# Nanobody binding to a Pseudomonas HicB-like antitoxin

The target is a protein from Pseudomonas containing a HicB-like antitoxin domain. Its site spans a helix, neighboring strands and their adjoining loops. The binder is a 126-residue nanobody that meets this surface with its CDR2 and CDR3 loops.

Target sequence: MHYPIIIEWGDERTAPGIEIPDIPGAVTAGATFEEAYDAAIEIVQTLLQKIRAEGLQIPLPTSVNKHRDNPEFAGRGWGMLKI

Starting nanobody: EVQLVESGGGLVQPGGSLRLSCAASGRTSSIKTMAWFRQAPGQEREFVAGIIWAGGRTLYADSVRGRFTNSRDNSKNTLYLQMNSLRAEDTAVYYCAAGTRNALIGYYPGIGLDYWGQGTLVTVSS

This is the structural model for those sequences.
């Protein structure tokens, strides 16, 4: 499964981070983007395991193009989280 | 082990302001994420605001965006929640939570948050 992610590269005052639009309220950070990405993999895998164990419907990934037209996400950098 | 203690709750009129504090003690060097949740009677616990400690990345629930502000005191291991323009629907017990991962999923409060305080009551009433 591939979730579109919003990439925050960070600067001198903010850490690199990731937002996952199809998993509401999901954010990660790290000292590097790789750490933020690894944190995203771990927390999403944990979430999906918990949702499946409860017999509930998992949040499904949608396309980057669906999110790119949202004004809230204008000008953002995009990638994919492979689960 | 980490202990979290909330304070600053109380009775306030609609339109008023209140500042909550969450003091962390114990093995605080392992904390990477802190957040506020709230629970009104008869409702599930809901995410209010969170911060990933490194770099100060913040996240807010839509219902409080623009009214509530997370901040931290670098010297005291303390998370603050400044609550402005309070409304009756903000009435709840407010809980502080902390986790050891650089990740927060606000919609799912049991994920990545291992430590919880006992809560502080906020009542917004005329």
């Amino acid at each position: 499964m591939h979730y579109p992610i919003i990439i925050e590269w960070g600067d001198e005052r903010t850490a690199p981070g990731i937002e996952i639009p199809d998993i509401p309220g999901a954010v990660t950070a790290g000292a590097t983007f790789e750490e933020a990405y690894d944190a995203a993999i771990e927390i999403v895998q944990t979430l999906l395991q918990k949702i499946r164990a409860e017999g509930l419907q998992i949040p499904l990934p949608t396309s980057v193009n669906k999110h790119r037209d949202n004004p809230e996400f204008a000008g953002r950098g995009w990638g994919m989280l492979k689960i | 082990e980490v202990q979290l203690v909330e304070s600053g709750g109380g009775l306030v009129q609609p339109g008023g302001s209140l500042r909550l504090s969450c003091a962390a003690s114990g093995r605080t060097s392992s904390i990477k994420t802190m957040a506020w949740f709230r629970q009104a009677p008869g409702q599930e616990r809901e995410f209010v605001a969170g911060i990933i400690w490194a770099g100060g990345r913040t996240l807010y629930a839509d219902s409080v965006r623009g009214r509530f502000t997370n901040s931290r005191d670098n010297s005291k291991n303390t998370l603050y929640l400044q609550m402005n323009s309070l409304r009756a629907e903000d009435t709840a017990v407010y809980y502080c939570a902390a986790g050891t991962r650089n990740a927060l999923i606000g919609y799912y409060p049991g994920i990545g948050l291992d430590y919880w305080g006992q809560g502080t009551l906020v009542t917004v009433s005329s």

Numbering runs sequentially along each chain, with no antibody scheme. All structures and binding effects here are a model's plausible estimates, and none has been measured.

At the start, CDR3 forms backbone hydrogen bonds with target Gly25, Val27 and Ala29, along a strand and the loop leading into it. It also covers target Ile43, Leu47, Lys50 and Ile51 on the helix, while CDR2 rests on the strands. Each mutant changes the nanobody and is compared with the working design, the best one so far.

## The helix face and its surroundings

Changing tyrosine 108 to phenylalanine is classed as neutral for predicted affinity. This CDR3 ring keeps target Leu47 but loses Ile51. Elsewhere, binder Arg101 gains target Thr46, and binder Leu104 stops packing on target Val27. The hydroxyl appears dispensable.

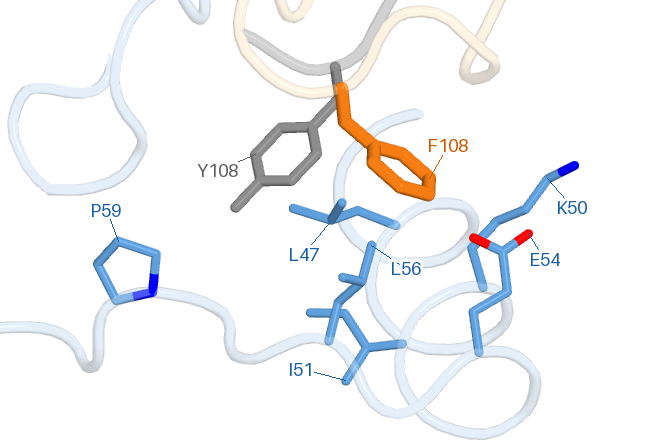
Tyrosine 108 to phenylalanine near target Leu47 and Ile51, with the old side chain gray, the new one orange and target residues blue. These views use one predicted model apiece and draw its polar contacts as dashes; the text counts only contacts that most of the models share.

With asparagine 102 changed to leucine, the complex is expected to be as stable as before. This CDR3 position keeps its backbone hydrogen bond to target Ala29, while its packing shifts from Ala29 to target Glu35. Binder Leu104 again loses its packing on target Val27. A main-chain bond needs no particular side chain, which may explain the tolerance.

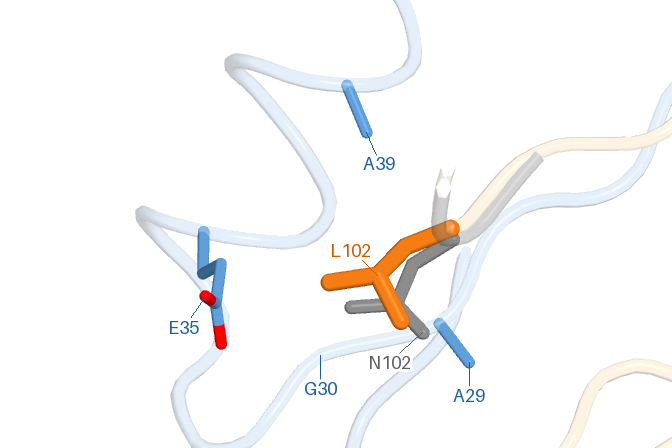
Asparagine 102 to leucine, with target Ala29, Gly30, Glu35 and Ala39.

The mutant bearing both isoleucine 52 to alanine and glycine 112 to lysine is predicted to stick less well than the working design. Ile52 in CDR2 originally covers target Val27, Thr28 and Ala29, and Gly112 in CDR3 grazes target Ile43. The mutant cannot be placed reliably on the target. Lost hydrophobic bulk or a long, charged side chain beside the helix could be responsible, but the two cannot be separated.

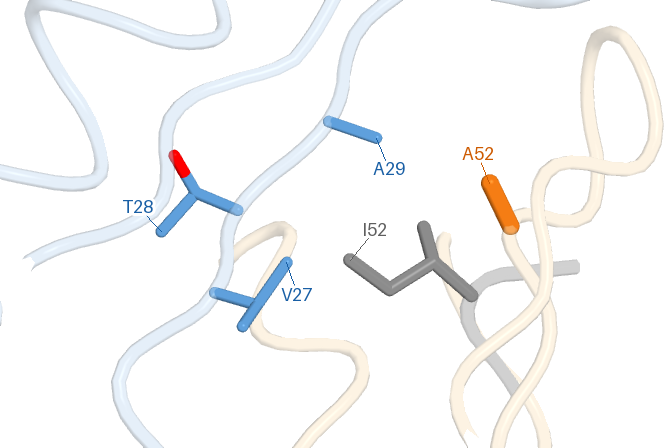
Isoleucine 52 to alanine, with target Val27, Thr28 and Ala29.

For glycine 112 to serine, the computed effect on binding is negligible. Serine, like glycine, only brushes target Ile43, although neighboring binder Ile111 picks up target Thr46. There seems to be room for a small side chain here.

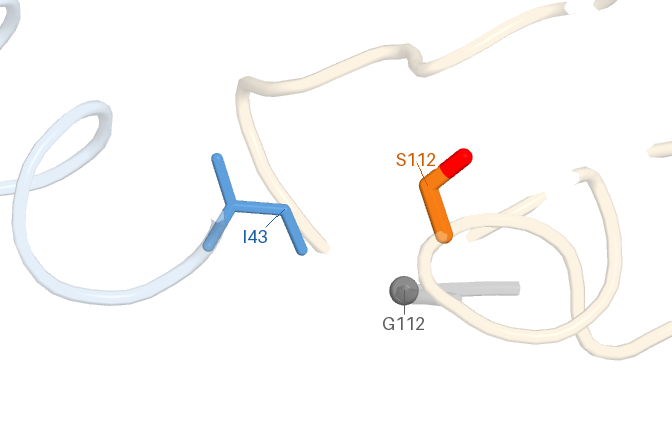
Glycine 112 to serine beside target Ile43.

Changing glycine 112 to alanine brings no real difference in predicted binding. Contact with target Ile43 stays marginal, suggesting that a lone methyl group reaches too little of the helix to matter.

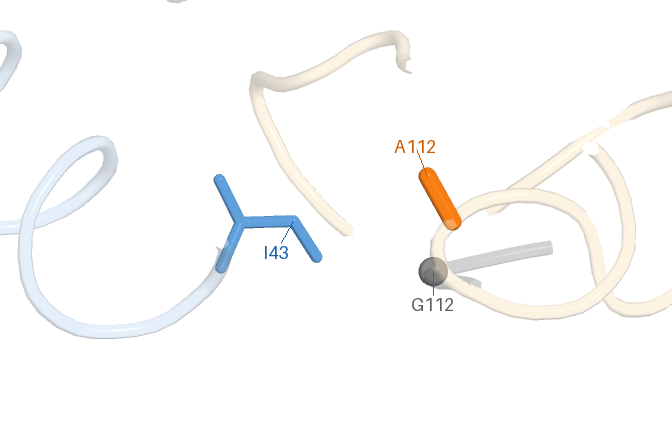
Glycine 112 to alanine beside target Ile43.

Modelled with the target, the leucine 113 to phenylalanine mutant seems no different as a binder. Neither side chain at this CDR3 position touches the target consistently, so the ring presumably has nothing to engage. Binder Tyr107 adds contact with target Gly25, without evident benefit.

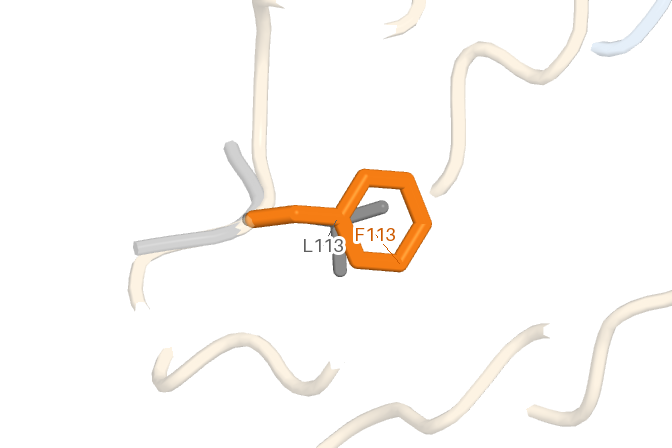
Leucine 113 to phenylalanine, with no target residue near enough to draw.

## The strand edge and its entry loop

Together, leucine 104 to isoleucine and glycine 106 to arginine are classed as neutral for predicted affinity. These CDR3 positions keep their backbone hydrogen bonds to target Val27 and Gly25, respectively. Ile104 gives up packing on Val27, while Arg106 gains packing on Gly25 and binder Leu59 loses it. The changes may each be harmless or may offset one another.

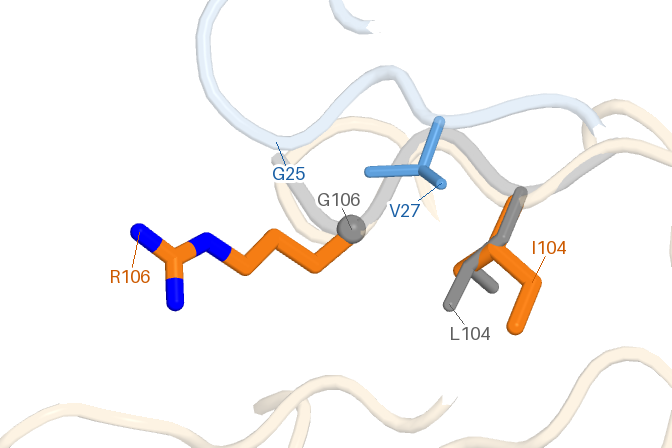
Leucine 104 to isoleucine and glycine 106 to arginine, with target Gly25 and Val27.

With isoleucine 52 changed to threonine and leucine 104 to glutamine, the complex is expected to be less stable. Both original side chains lie against target Val27, and the mutant yields no trustworthy binding arrangement. Polar groups plausibly suit this hydrophobic spot poorly. Both mutants that replace Ile52 fare worse, but each has a second change, so its role remains unproven.

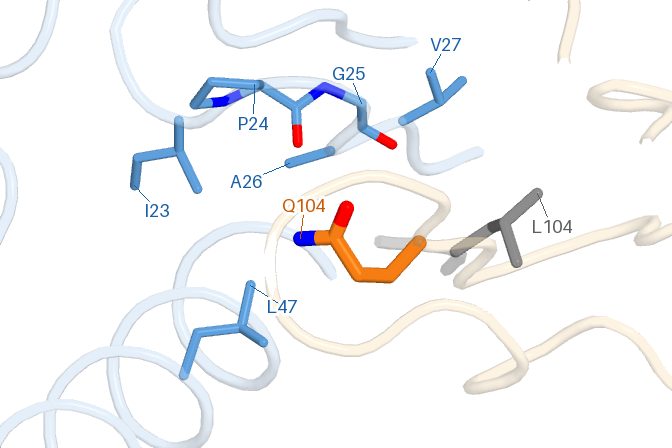
Leucine 104 to glutamine, with target Ile23 through Val27 and Leu47.

The mutant bearing glycine 106 to serine is predicted to stick better than the working design. The backbone hydrogen bond to target Gly25 persists and no new contact appears. Binder Leu59 even loses its packing on Gly25, as does binder Leu104 on target Val27. The contacts do not explain the gain, though serine may restrain a flexible loop. Ser106 joins the working design.

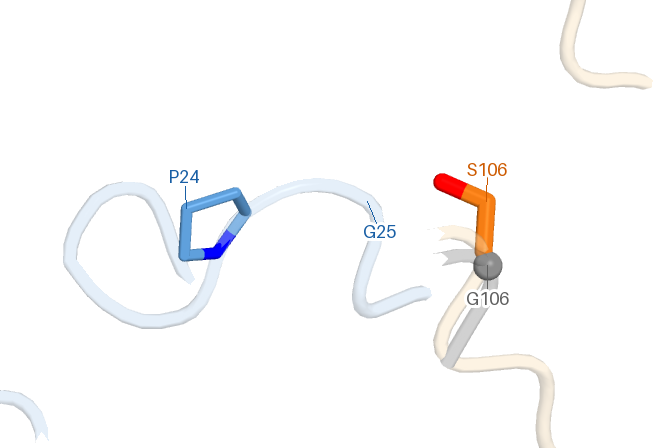
Glycine 106 to serine, with target Pro24 and Gly25.

For tyrosine 107 to phenylalanine, the computed effect on binding is unfavorable. This CDR3 tyrosine rests on target Pro24, whereas phenylalanine also reaches target Ile23 and Gly25. Binder Arg101 gains target Glu42 as well. The added contacts do not account for the loss, but removing the polar hydroxyl may contribute.

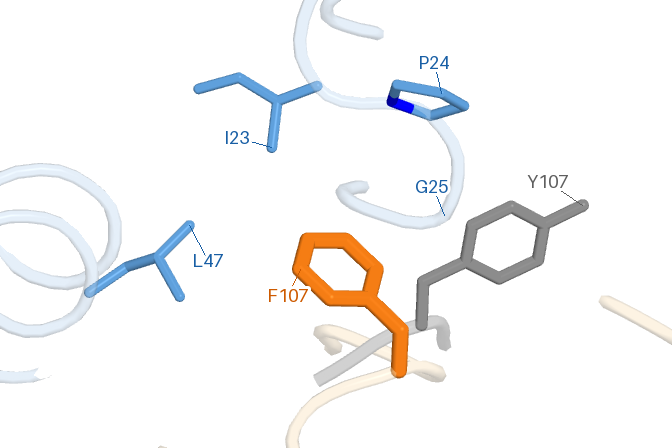
Tyrosine 107 to phenylalanine, with target Ile23, Pro24, Gly25 and Leu47.

Changing asparagine 102 to arginine brings a predicted loss of binding. Its backbone bond and packing with target Ala29 survive, but other contacts shift. Binder Arg57 trades a salt bridge with target Glu19 for a hydrogen bond to the target Ala15 backbone. Binder Leu59 moves from target Val27 to Gly25, and binder Tyr107 gains a backbone bond to target Pro24. Since leucine is tolerated, arginine's length or charge may be what unsettles the fit.

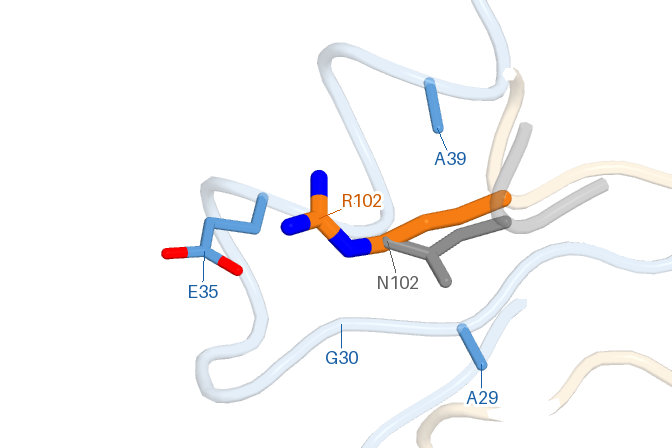
Asparagine 102 to arginine, with target Ala29, Gly30, Glu35 and Ala39.

## Around the rim of the site

Modelled with the target, the glycine 55 to serine mutant seems a weaker binder. This CDR2 glycine skims target Ala15, and serine adds only a faint touch on target Ala29. Binder Leu59 slips from target Val27 to Gly25, and binder Arg101 loses target Ile43. The loop may need a backbone shape that glycine adopts more easily.

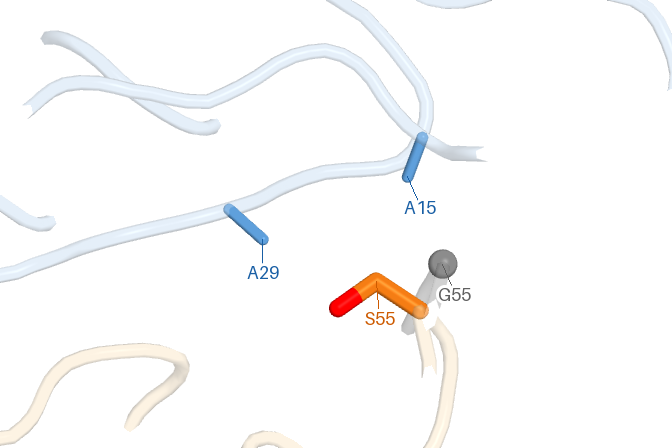
Glycine 55 to serine, with target Ala15 and Ala29.

Changing arginine 101 to asparagine is classed as neutral for predicted affinity. Where the CDR3 arginine lies against target Ile43, asparagine touches target Ala39 and hydrogen-bonds to target Glu42. Binder Ala54 also gains target Ala29. One set of helix contacts apparently substitutes for another.

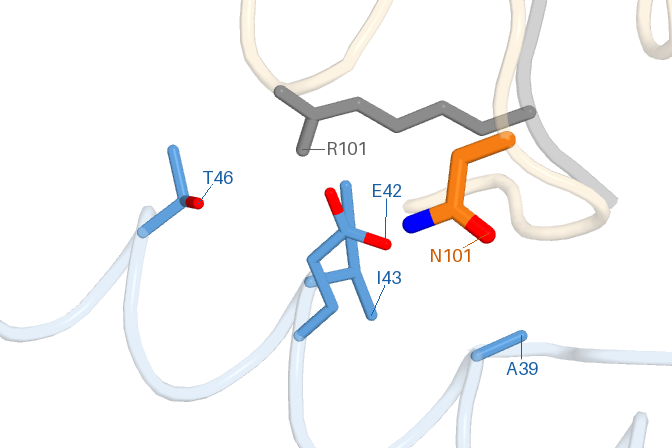
Arginine 101 to asparagine, with target Ala39, Glu42, Ile43 and Thr46.

With tyrosine 107 changed to tryptophan, the complex is expected to be less stable. The larger ring keeps target Pro24, hydrogen-bonds to its backbone and spreads onto target Ile23, Leu47, Ile51 and Pro59. Binder Tyr108 gains target Lys50 and a hydrogen bond to target Glu54, while binder Arg101 reaches target Glu42. As with phenylalanine, a wider footprint accompanies a poorer prediction, and the contacts leave the reason unclear.

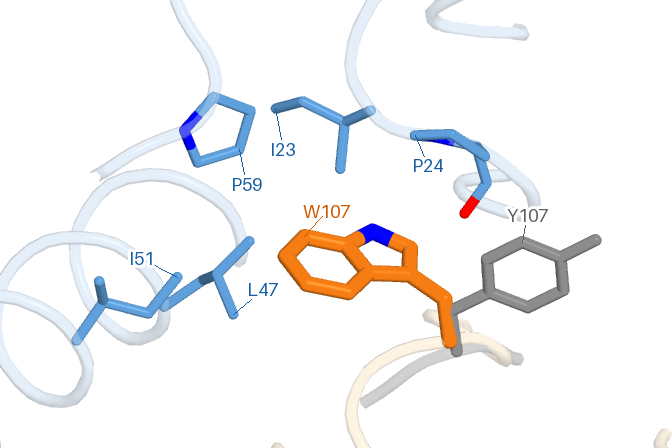
Tyrosine 107 to tryptophan, with target Ile23, Pro24, Leu47, Ile51 and Pro59.

The mutant bearing leucine 104 to phenylalanine is predicted to stick less well than the working design. It keeps the backbone bond to target Val27 and restores packing there. However, binder Arg101 loses target Ile43 and binder Ile105 loses target Ile23. The bulky ring may push nearby parts of CDR3 out of position.

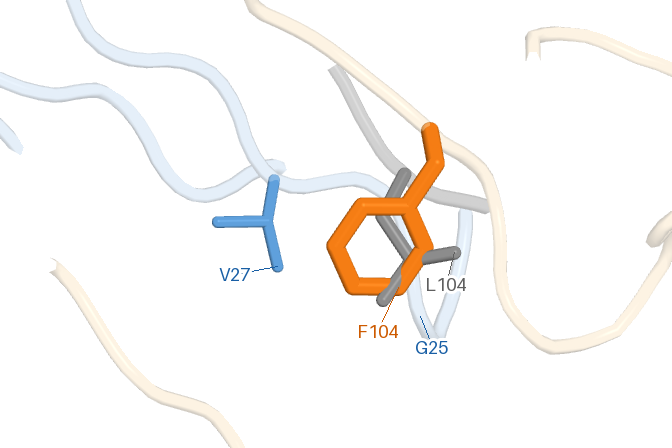
Leucine 104 to phenylalanine, with target Gly25 and Val27.

## The helix at Ile43 and the loop at Pro24

For glycine 112 to threonine, the computed effect on binding is favorable. Threonine makes firm contact with target Ile43, which glycine, serine and alanine only graze. Binder Arg101 moves from Ile43 into a salt bridge with target Glu42. In CDR2, Ala54 gains target Ala29, while Ile52 loses target Thr28 and Ala29. The branched side chain probably fills a gap against the helix, although serine and alanine were tested without Ser106. Thr112 is carried forward.

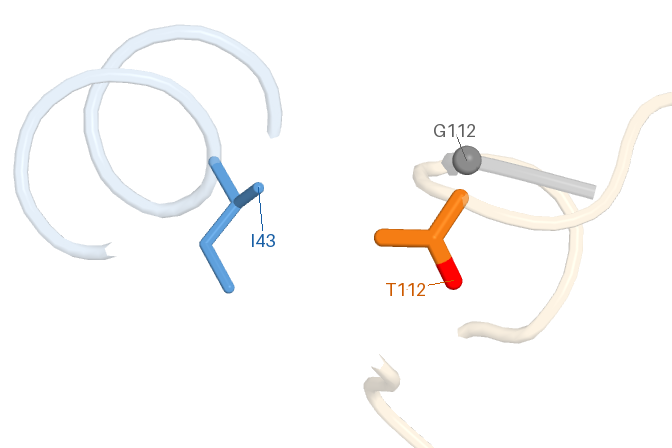
Glycine 112 to threonine beside target Ile43.

Changing tyrosine 107 to asparagine brings no real difference in predicted binding. Asparagine keeps the contact with target Pro24, so a ring appears unnecessary. Both tolerated residues have a polar tip and a modest footprint, which may suit this spot better than the spreading rings of phenylalanine and tryptophan. Tyr107 stays.

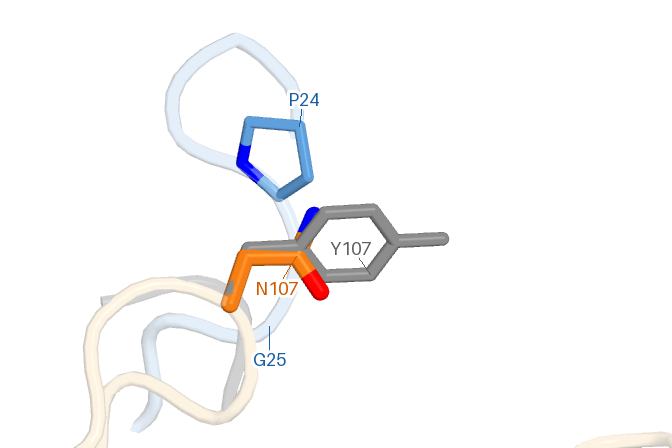
Tyrosine 107 to asparagine, with target Pro24 and Gly25.

## CDR2 and the surface around Ala29

Modelled with the target, the arginine 57 to tyrosine mutant seems no different as a binder. Arginine's hydrogen bond to the target Ala15 backbone gives way to packing on target Gly17 and Ala29, and binder Ile52 regains target Thr28. The polar and nonpolar contacts appear to be a roughly even exchange.

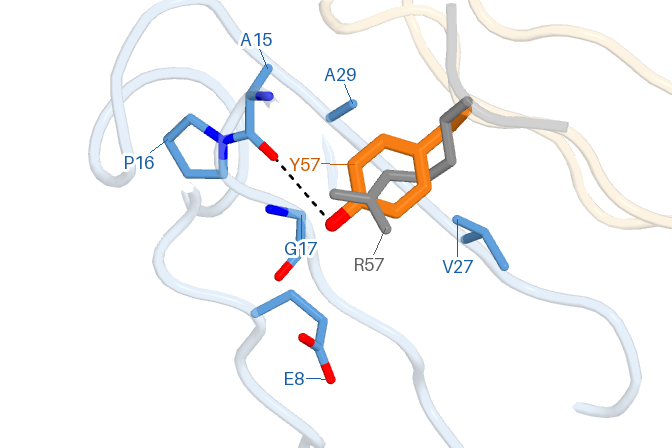
Arginine 57 to tyrosine, with target Glu8, Ala15, Gly17, Val27 and Ala29.

Together, tryptophan 53 to leucine and alanine 54 to isoleucine are classed as enhancing predicted affinity. Position 53 has no lasting target contact with either side chain. Ile54 keeps alanine's contacts with target Ala29 and Gly30 and extends to Ala31, while binder Ile52 recovers target Thr28 and Ala29. A larger hydrophobic side chain plausibly covers these small residues better, but Leu53 could also help by reshaping CDR2. Neither is tested alone, and both are kept.

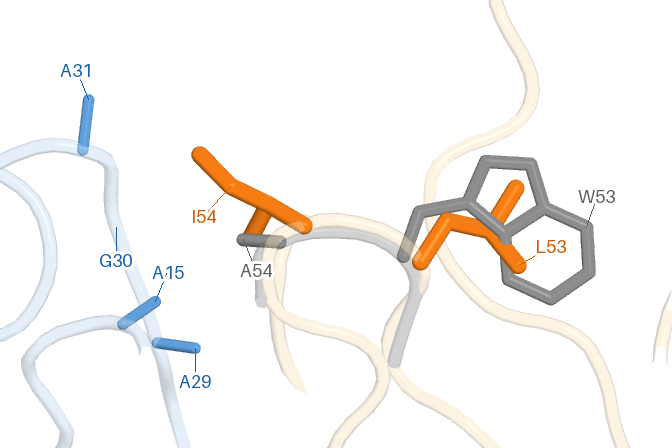
Tryptophan 53 to leucine and alanine 54 to isoleucine, with target Ala15, Ala29, Gly30 and Ala31.

## What the target favors

The best design overall carries Leu53, Ile54, Ser106 and Thr112. Its predicted binding is far better than that of the starting nanobody, with moderate confidence in the modelled interface.

Final nanobody: EVQLVESGGGLVQPGGSLRLSCAASGRTSSIKTMAWFRQAPGQEREFVAGIILIGGRTLYADSVRGRFTNSRDNSKNTLYLQMNSLRAEDTAVYYCAAGTRNALISYYPGITLDYWGQGTLVTVSS

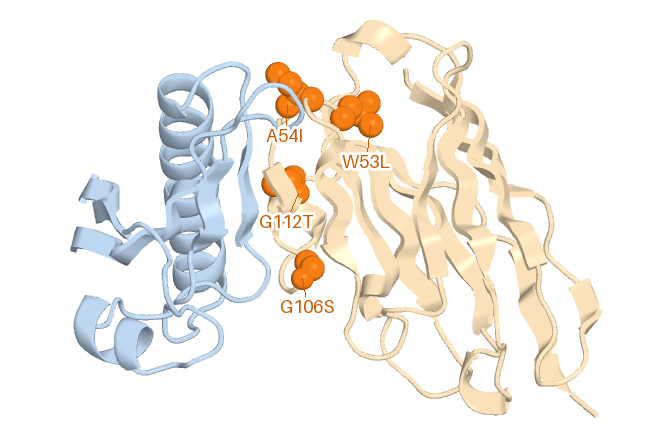
The final complex, with the target pale blue, the nanobody pale orange and the changed side chains as orange spheres.

The predictions favor a CDR3 whose backbone at positions 102, 104 and 106 bonds to target Ala29, Val27 and Gly25. Asparagine or leucine suits 102, leucine suits 104, and serine is preferred over glycine at 106.

On the helix, binder Ala103, Ile105, Tyr108 and Ile111 cover the largely hydrophobic face around target Ile43 and Leu47. The first two and Ile111 are never varied, so their importance is inferred from contacts. A compact, branched threonine is favored at 112, and arginine or asparagine at 101 can engage target Glu42.

In CDR2, the predictions favor hydrophobic Ile52 and Leu59 over target Val27, the Leu53 and Ile54 pair with Ile54 facing target Ala29 through Ala31, and glycine at 55. They disfavor arginine at 102, phenylalanine at 104, serine at 55 and the paired changes that shrink Ile52. At 107 they favor tyrosine or asparagine over phenylalanine or tryptophan, even though those rings touch more of the target.